Student: The target is a DUF2249 domain-containing protein from Actinomycetes.

Target sequence: MTLYDPHAAADTDEFDVRKIPKSQRHPMIFARFDELAAGESFVLVNSHDPIHLREEFARDRPGTYDWRYLQGSTSDRLWRIRIVRITEP

Starting minibinder: SMEEFVERVLRYLRRNPESGSPRERRRRRQLRRYVRRYPAEGSEREREAVFAPIVWLYQKLINQ

A model of the two together, with the target as the first chain:
Amino acid sequence: MTLYDPHAAADTDEFDVRKIPKSQRHPMIFARFDELAAGESFVLVNSHDPIHLREEFARDRPGTYDWRYLQGSTSDRLWRIRIVRITEP
Amino acid sequence: SMEEFVERVLRYLRRNPESGSPRERRRRRQLRRYVRRYPAEGSEREREAVFAPIVWLYQKLINQ
């Protein structure tokens, strides 16, 4: 990819979208989620509370996921959310 | 161009329809869905939104 890869770090399940354009973030996050098997998860890393993304998950993937805030700081611009796939894809 | 890359991905998908691990097959399924939805007649912003996951999924498949 000539574009930034938010999952470049080999030692982590973090999916850091802070350096990609906002219009590409949600499609990338759903691509990452949709490849998960049941029981697998990743950690979304974002600069602000992703309220609209959470609404999209509730609308477009109901009953398939669990949403866990791990860290949230508006002042530090750091929000980490574990998104777990709970159903088979 | 984005369109040239998408054509390369289409050729890859034709050559590799059912190979690989369960994760690889899931990724190819998702990649096909994004390629099918690619809005060739859309604005640059609309095309980039679908293009980004295409590049990401394709690179995961060829780099594993």
């Amino acid at each position: 990819m000539t574009l930034y890869d938010p999952h470049a770090a080999a030692d982590t399940d973090e999916f850091d979208v802070r350096k990609i354009p906002k219009s590409q973030r949600h499609p990338m996050i759903f691509a990452r989620f949709d490849e998960l098997a049941a029981g697998e998860s990743f950690v979304l890393v974002n600069s602000h509370d992703p309220i609209h993304l959470r609404e999209e998950f509730a609308r477009d993937r109901p009953g398939t996921y669990d949403w866990r805030y791990l860290q949230g700081s508006t002042s530090d611009r750091l929000w980490r959310i574990r998104i777990v796939r709970i159903t088979e894809p | 161009s984005m369109e040239e890359f998408v054509e390369r991905v289409l050729r890859y998908l034709r050559r590799n329809p059912e190979s690989g691990s369960p994760r690889e097959r899931r990724r190819r399924r998702q990649l096909r869905r994004y390629v099918r939805r690619y809005p060739a007649e859309g604005s640059e912003r609309e095309r980039e939104a679908v293009f980004a996951p295409i590049v990401w999924l394709y690179q995961k498949l060829i780099n594993q």

Tutor: Every structure and binding outcome here comes from prediction rather than measurement.

Student: What does Q30A do in the binder's second helix?

Tutor: It is strongly favored by the calculation and becomes the reference. Alanine rests against target D34, as glutamine does, while binder Y34 gains hydrogen bonds to target D34 and the A31 backbone. The shorter side chain may let its neighbor settle closer.

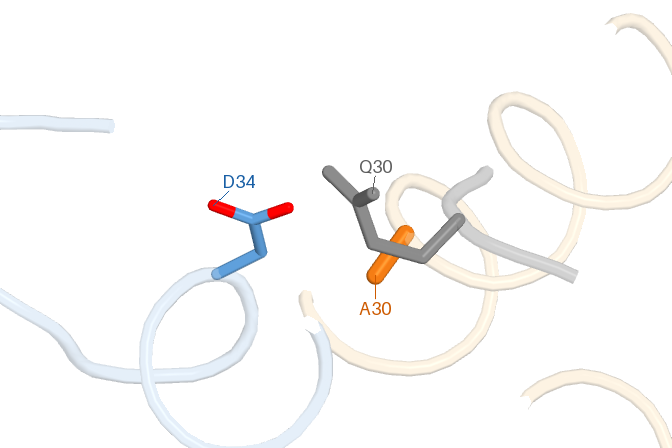
Q30A beside target D34, with the old side chain gray, the new one orange and target residues blue. Dashes in these pictures mark polar contacts in a single prediction; the text counts only contacts that most of the models share.

Student: And A49V, in the third helix?

Tutor: That swap is computed to be very unfavorable. Alanine grazes target S23, Q24 and P27, whereas valine grazes only P27. Its branched side chain adds no packing and may suit the helix less well.

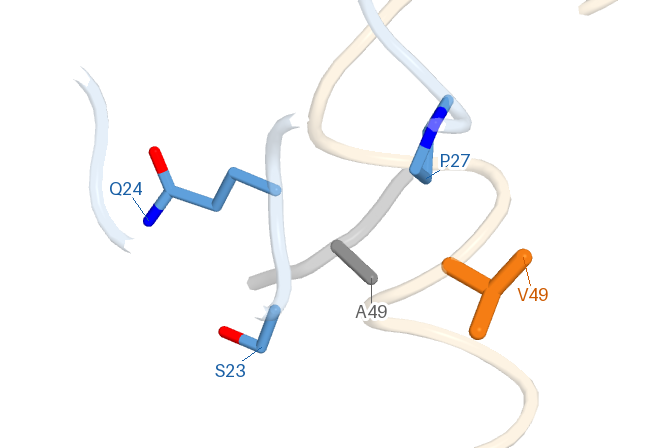
A49V with target S23, Q24 and P27.

Student: What about R26K with Y34E, both in the second helix?

Tutor: The calculation strongly disfavors the pair. In the reference, binder R26 hydrogen-bonds to the target's E35 backbone, touches A37 and forms a salt bridge with E40, while binder Y34 engages target A31 and D34. The candidate cannot be placed reliably, and this pairing cannot separate the swaps' effects.

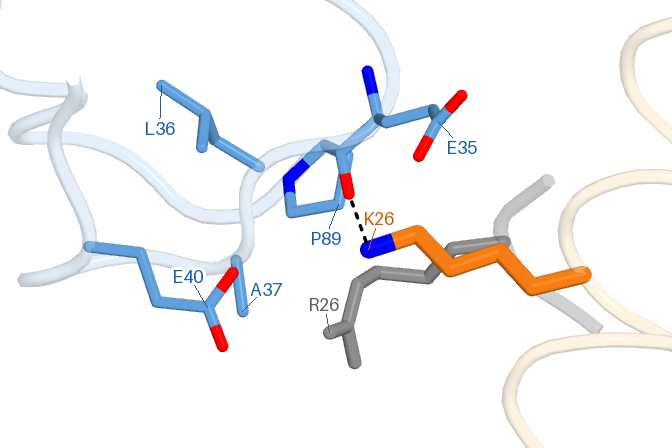
R26K with target E35, L36, A37, E40 and P89.

Student: How does A49Y fare?

Tutor: It is computed to be highly unfavorable. Tyrosine lies against target P27, which alanine only brushes, but binder Y34 loses its hydrogen bond to the target's A31 backbone. Bulk here may disturb the fit nearby.

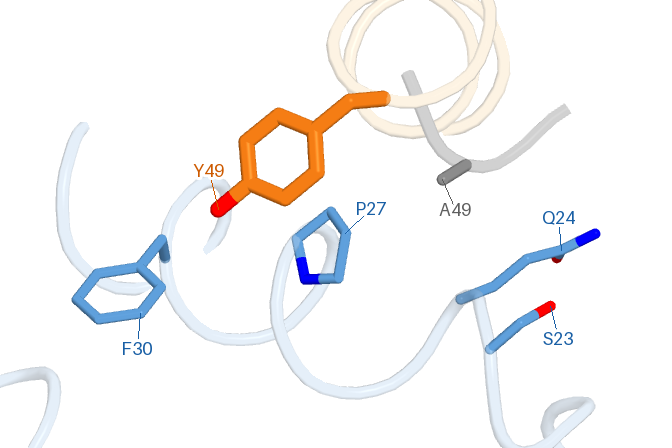
A49Y with target S23, Q24, P27 and F30.

Student: Suppose R26F comes with L57Y.

Tutor: This candidate is heavily disfavored by the calculation, and its placement is uncertain. Phenylalanine cannot reproduce arginine's polar links to target E35 and E40. Tyrosine also enlarges a third-helix residue that only skims target A31 and A31's helical neighbor E35, so either swap could be responsible.

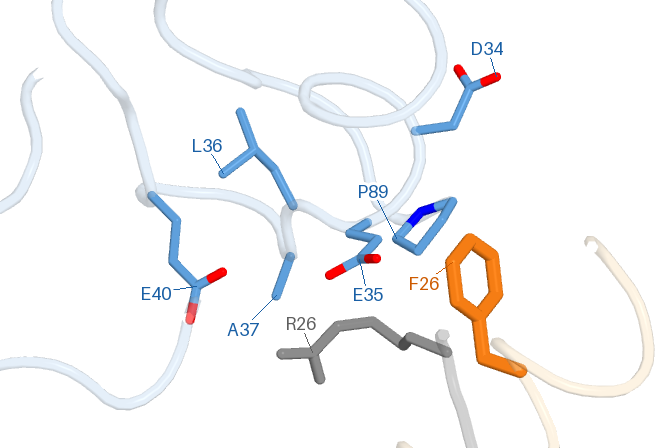
R26F with target D34, E35, L36, A37, E40 and P89.

Student: And R26K alone?

Tutor: It is computed to be very unfavorable, with no dependable binding arrangement. Lysine keeps the positive charge, so charge alone seems insufficient. Arginine's longer reach and broad guanidinium group may be what lets it engage the target's E35 backbone and the residues beyond.

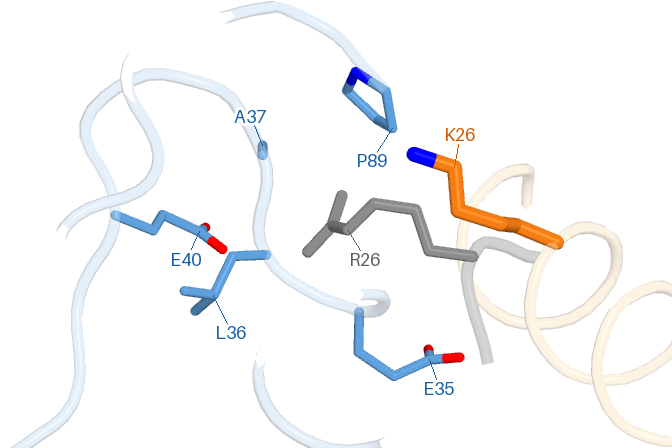
R26K near target E35, L36, A37, E40 and P89.

Student: What happens with E48H and W56Y in the third helix?

Tutor: Together they are strongly disfavored by the calculation. Histidine meets target Q24 more fully than glutamate does. Tyrosine keeps tryptophan's contacts with target F15, M28, A31 and R32, and trades packing against E35 for a hydrogen bond. Elsewhere, binder R33 loses its salt bridge to target D34, and binder Y34 its bond to the target's A31 backbone. Those losses may matter, but cannot be assigned to either swap.

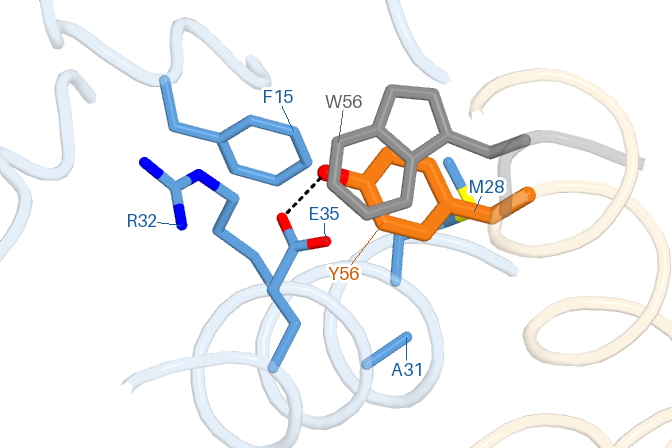
W56Y with target F15, M28, A31, R32 and E35.

Student: What about A52G, in the same helix?

Tutor: The calculation disfavors it by a wide margin. Alanine's methyl group nestles against target Q24 and M28, and without it no convincing complex emerges. Glycine probably costs both packing and helix stability.

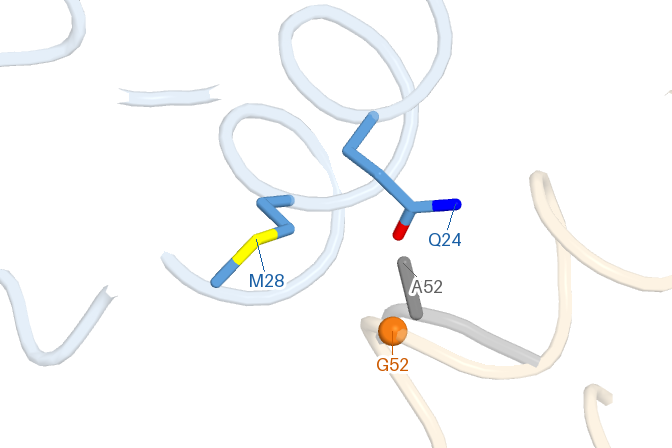
A52G with target Q24 and M28.

Student: How does Y34Q compare with the reference?

Tutor: It is computed to be very unfavorable. Tyrosine sits against target A31 and hydrogen-bonds to its backbone and to D34, while glutamine holds no lasting contact. Since glutamine can also form hydrogen bonds, the missing ingredient may be the ring.

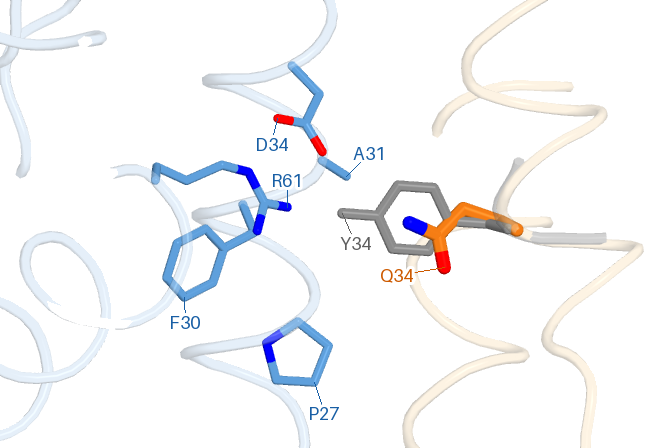
Y34Q with target P27, F30, A31, D34 and R61.

Student: And R45H with L57Y, both in the third helix?

Tutor: That combination is strongly disfavored by the calculation. In the reference, binder R45 leans on target S23 and binder L57 skims target A31 and E35. The candidate has no trustworthy placement. L57Y now appears in two disfavored pairs, which makes it a suspect without isolating it.

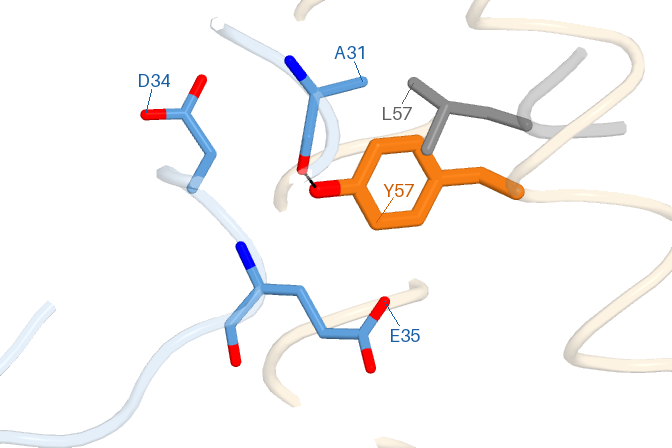
L57Y with target A31, D34 and E35.

Student: What does R33Q do in the second helix?

Tutor: It is computed to be unfavorable. Arginine's salt bridge with target D34 gives way to a faint contact from neutral glutamine, suggesting that this aspartate prefers a positive partner.

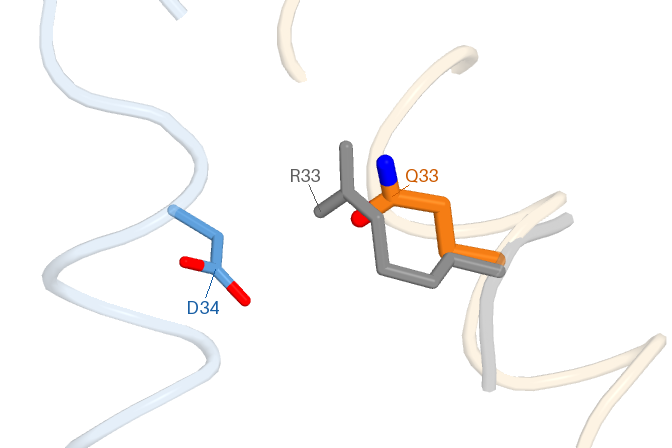
R33Q with target D34.

Student: What about Y34F?

Tutor: This swap is favored by the calculation and joins Q30A in the reference. Removing the hydroxyl gives up the hydrogen bonds to target A31 and D34, but the ring now lies against target P27 and F30 as well as A31. Binder R27 also stops packing against target E35. A better fit to the nonpolar patch plausibly outweighs these losses.

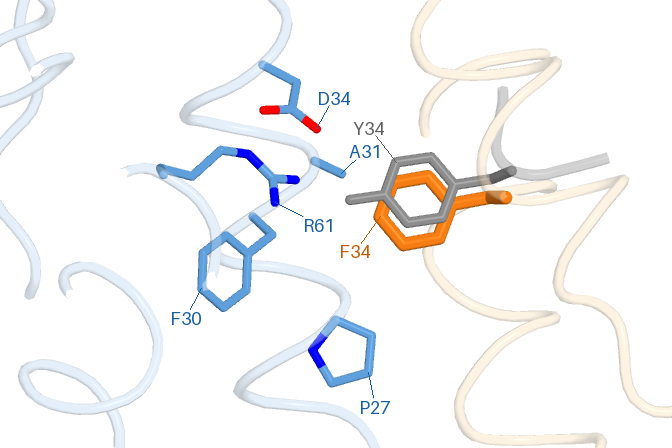
Y34F with target P27, F30, A31, D34 and R61.

Student: How do R29L and W56N fare together?

Tutor: They are computed to be highly unfavorable, leaving the binding arrangement unresolved. Binder R29, in the second helix, only brushes target P89, whereas binder W56 spans target F15, M28, A31, R32 and E35. Small, polar asparagine seems a poor substitute for that ring, though its effect is not isolated.

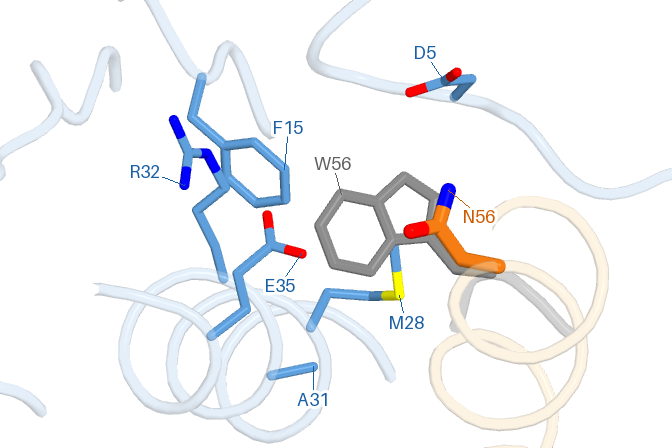
W56N laid onto the reference's pose, with target D5, F15, M28, A31, R32 and E35.

Student: And R26K with A52R?

Tutor: The calculation strongly disfavors this candidate and gives it no reliable placement. Binder R26 now lies along target E35, L36, A37 and P89, still bonding to the E35 backbone, while binder A52 fits against target Q24 and M28. Arginine may crowd position 52, but R26K is costly even alone in the earlier reference.

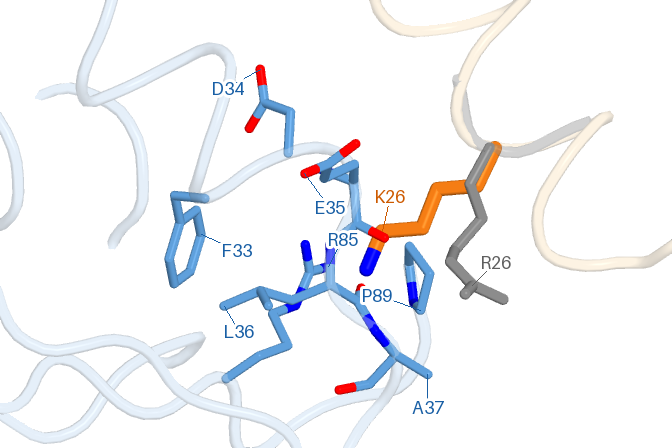
R26K laid onto the reference's pose, with target residues including E35, L36, A37 and P89.

Student: Suppose A52F comes with W56R.

Tutor: The pair is computed to be very unfavorable, and no clear binding mode emerges. Both original residues touch target M28. Phenylalanine may be too large for alanine's place, and arginine puts a flexible, charged chain where tryptophan covers a partly nonpolar surface beside target R32. Either could hurt.

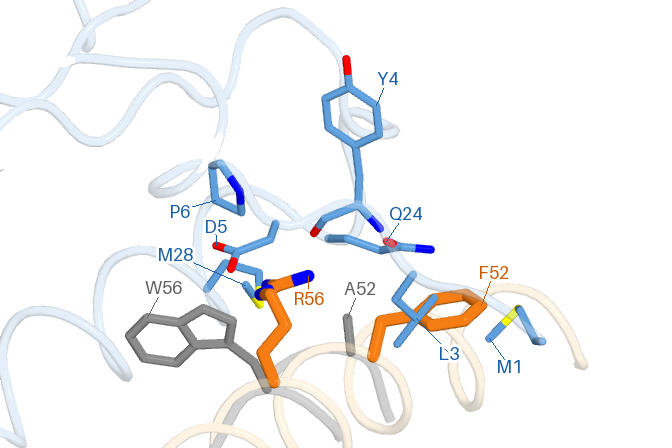
W56R and A52F laid onto the reference's pose, with target residues including Y4, D5, Q24 and M28.

Student: What about A30K with W56I?

Tutor: These swaps are heavily disfavored by the calculation, and the binder sits differently. Lysine exchanges alanine's now light contact with target D34 for a salt bridge to E35. Isoleucine keeps target A31 and R32 but loses F15, M28 and E35. The new charge pair apparently cannot offset the lost coverage or altered fit.

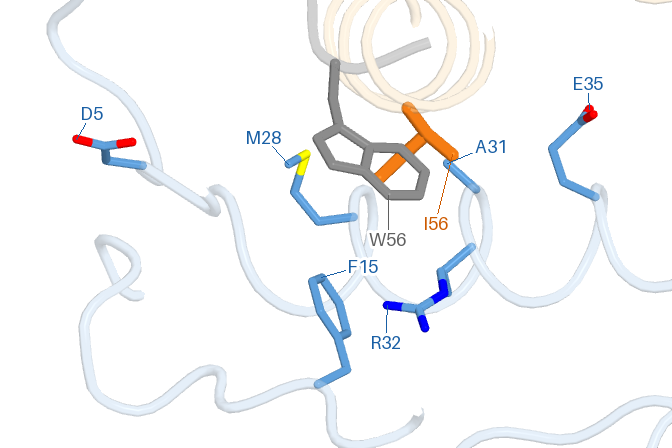
W56I with target D5, F15, M28, A31, R32 and E35.

Student: What does P53F do in the third helix?

Tutor: It is computed to be unfavorable. Proline rests on target P27 and M28, while phenylalanine meets F15, M28, A31 and R32 with the binder repositioned. Binder W56 covers that surface in the reference, so the rings may compete.

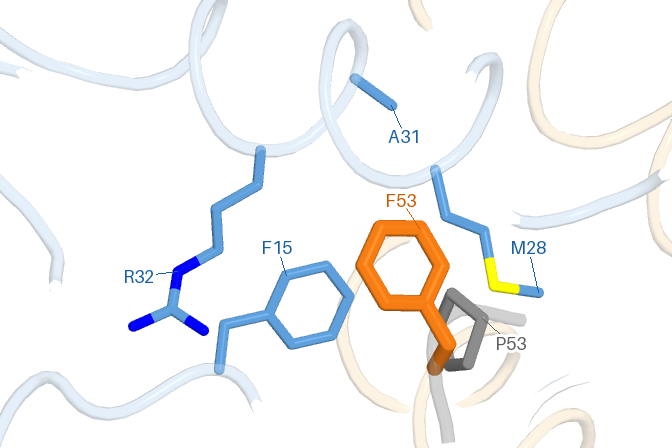
P53F with the old binder laid onto the new pose, beside target F15, M28, A31 and R32.

Student: And R27L with W56Y?

Tutor: This pair is computed to be favorable, and both swaps enter the reference. In the second helix, leucine gives up arginine's salt bridge and only grazes target E35, but binder R23 gains a salt bridge to that glutamate, and binder A30 settles against target D34. Tyrosine keeps tryptophan's packing partners and adds a hydrogen bond to target E35. W56Y is strongly disfavored alongside E48H in an earlier reference, so context may matter, and neither swap earns the credit alone.

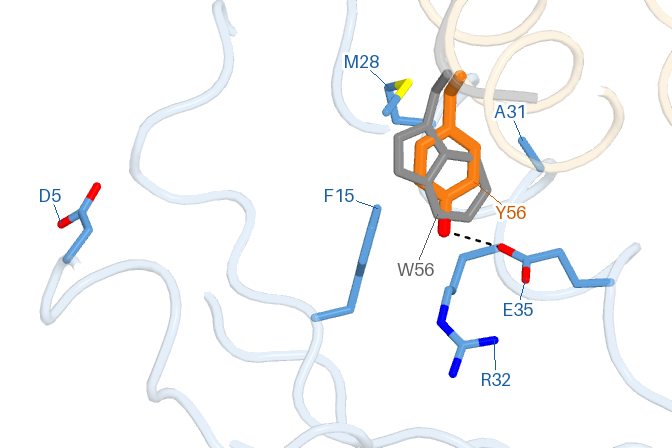
W56Y with target D5, F15, M28, A31, R32 and E35.

Student: How about A49V with K60R, in the third helix?

Tutor: The calculation disfavors them, so the reference stands. Valine meets target S23 more firmly than alanine does, while binder R45 loses its contact there. Arginine keeps lysine's salt bridge to target E35, but loses the packing and approaches the positively charged target R32. Binder R26 gains a salt bridge to target E40 and binder L27 closes on target E35, apparently too little to compensate.

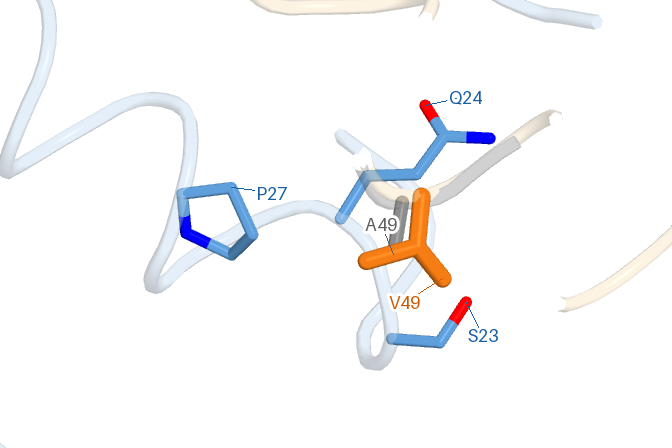
A49V with target S23, Q24 and P27.

Student: Which design comes out best overall?

Tutor: The one carrying R27L, Q30A, Y34F and W56Y. The calculation strongly favors it over the start, and its interface is predicted with confidence.

Final sequence: SMEEFVERVLRYLRRNPESGSPRERRLRRALRRFVRRYPAEGSEREREAVFAPIVYLYQKLINQ

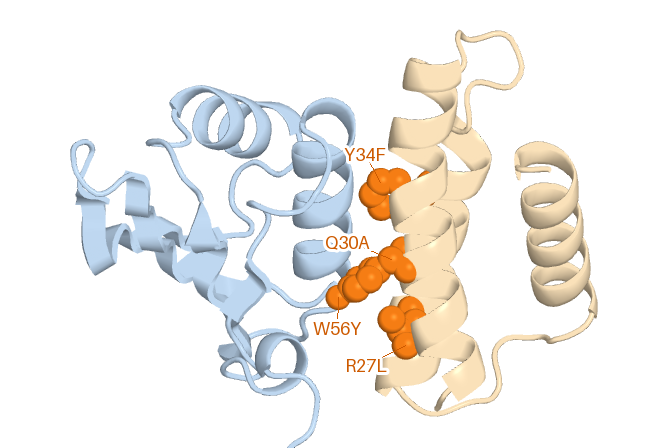
The final complex, with the target pale blue, the binder pale orange and side chains that differ from the start as orange spheres.

Student: So what does this target want from a binder?

Tutor: The predictions favor aromatic rings on its nonpolar patches: phenylalanine at binder position 34 against target P27, F30 and A31, and tryptophan or tyrosine at 56 across target F15, M28, A31 and R32, with tyrosine favored when paired with leucine at 27. Around the rings they favor compact binder residues, namely alanine at 30, 49 and 52 and proline at 53.

For the polar contacts, they favor arginine at binder position 26 to reach the target's E35 backbone, and at 33 to pair with target D34. Binder R23 and K60 form modelled salt bridges with target E35, though neither is varied alone.

They disfavor lysine at binder position 26, glutamine at 33 or 34, glycine at 52 and extra bulk at 49 or 53. Every candidate lacking an aromatic ring at 56 is also strongly disfavored, although each carries a second swap.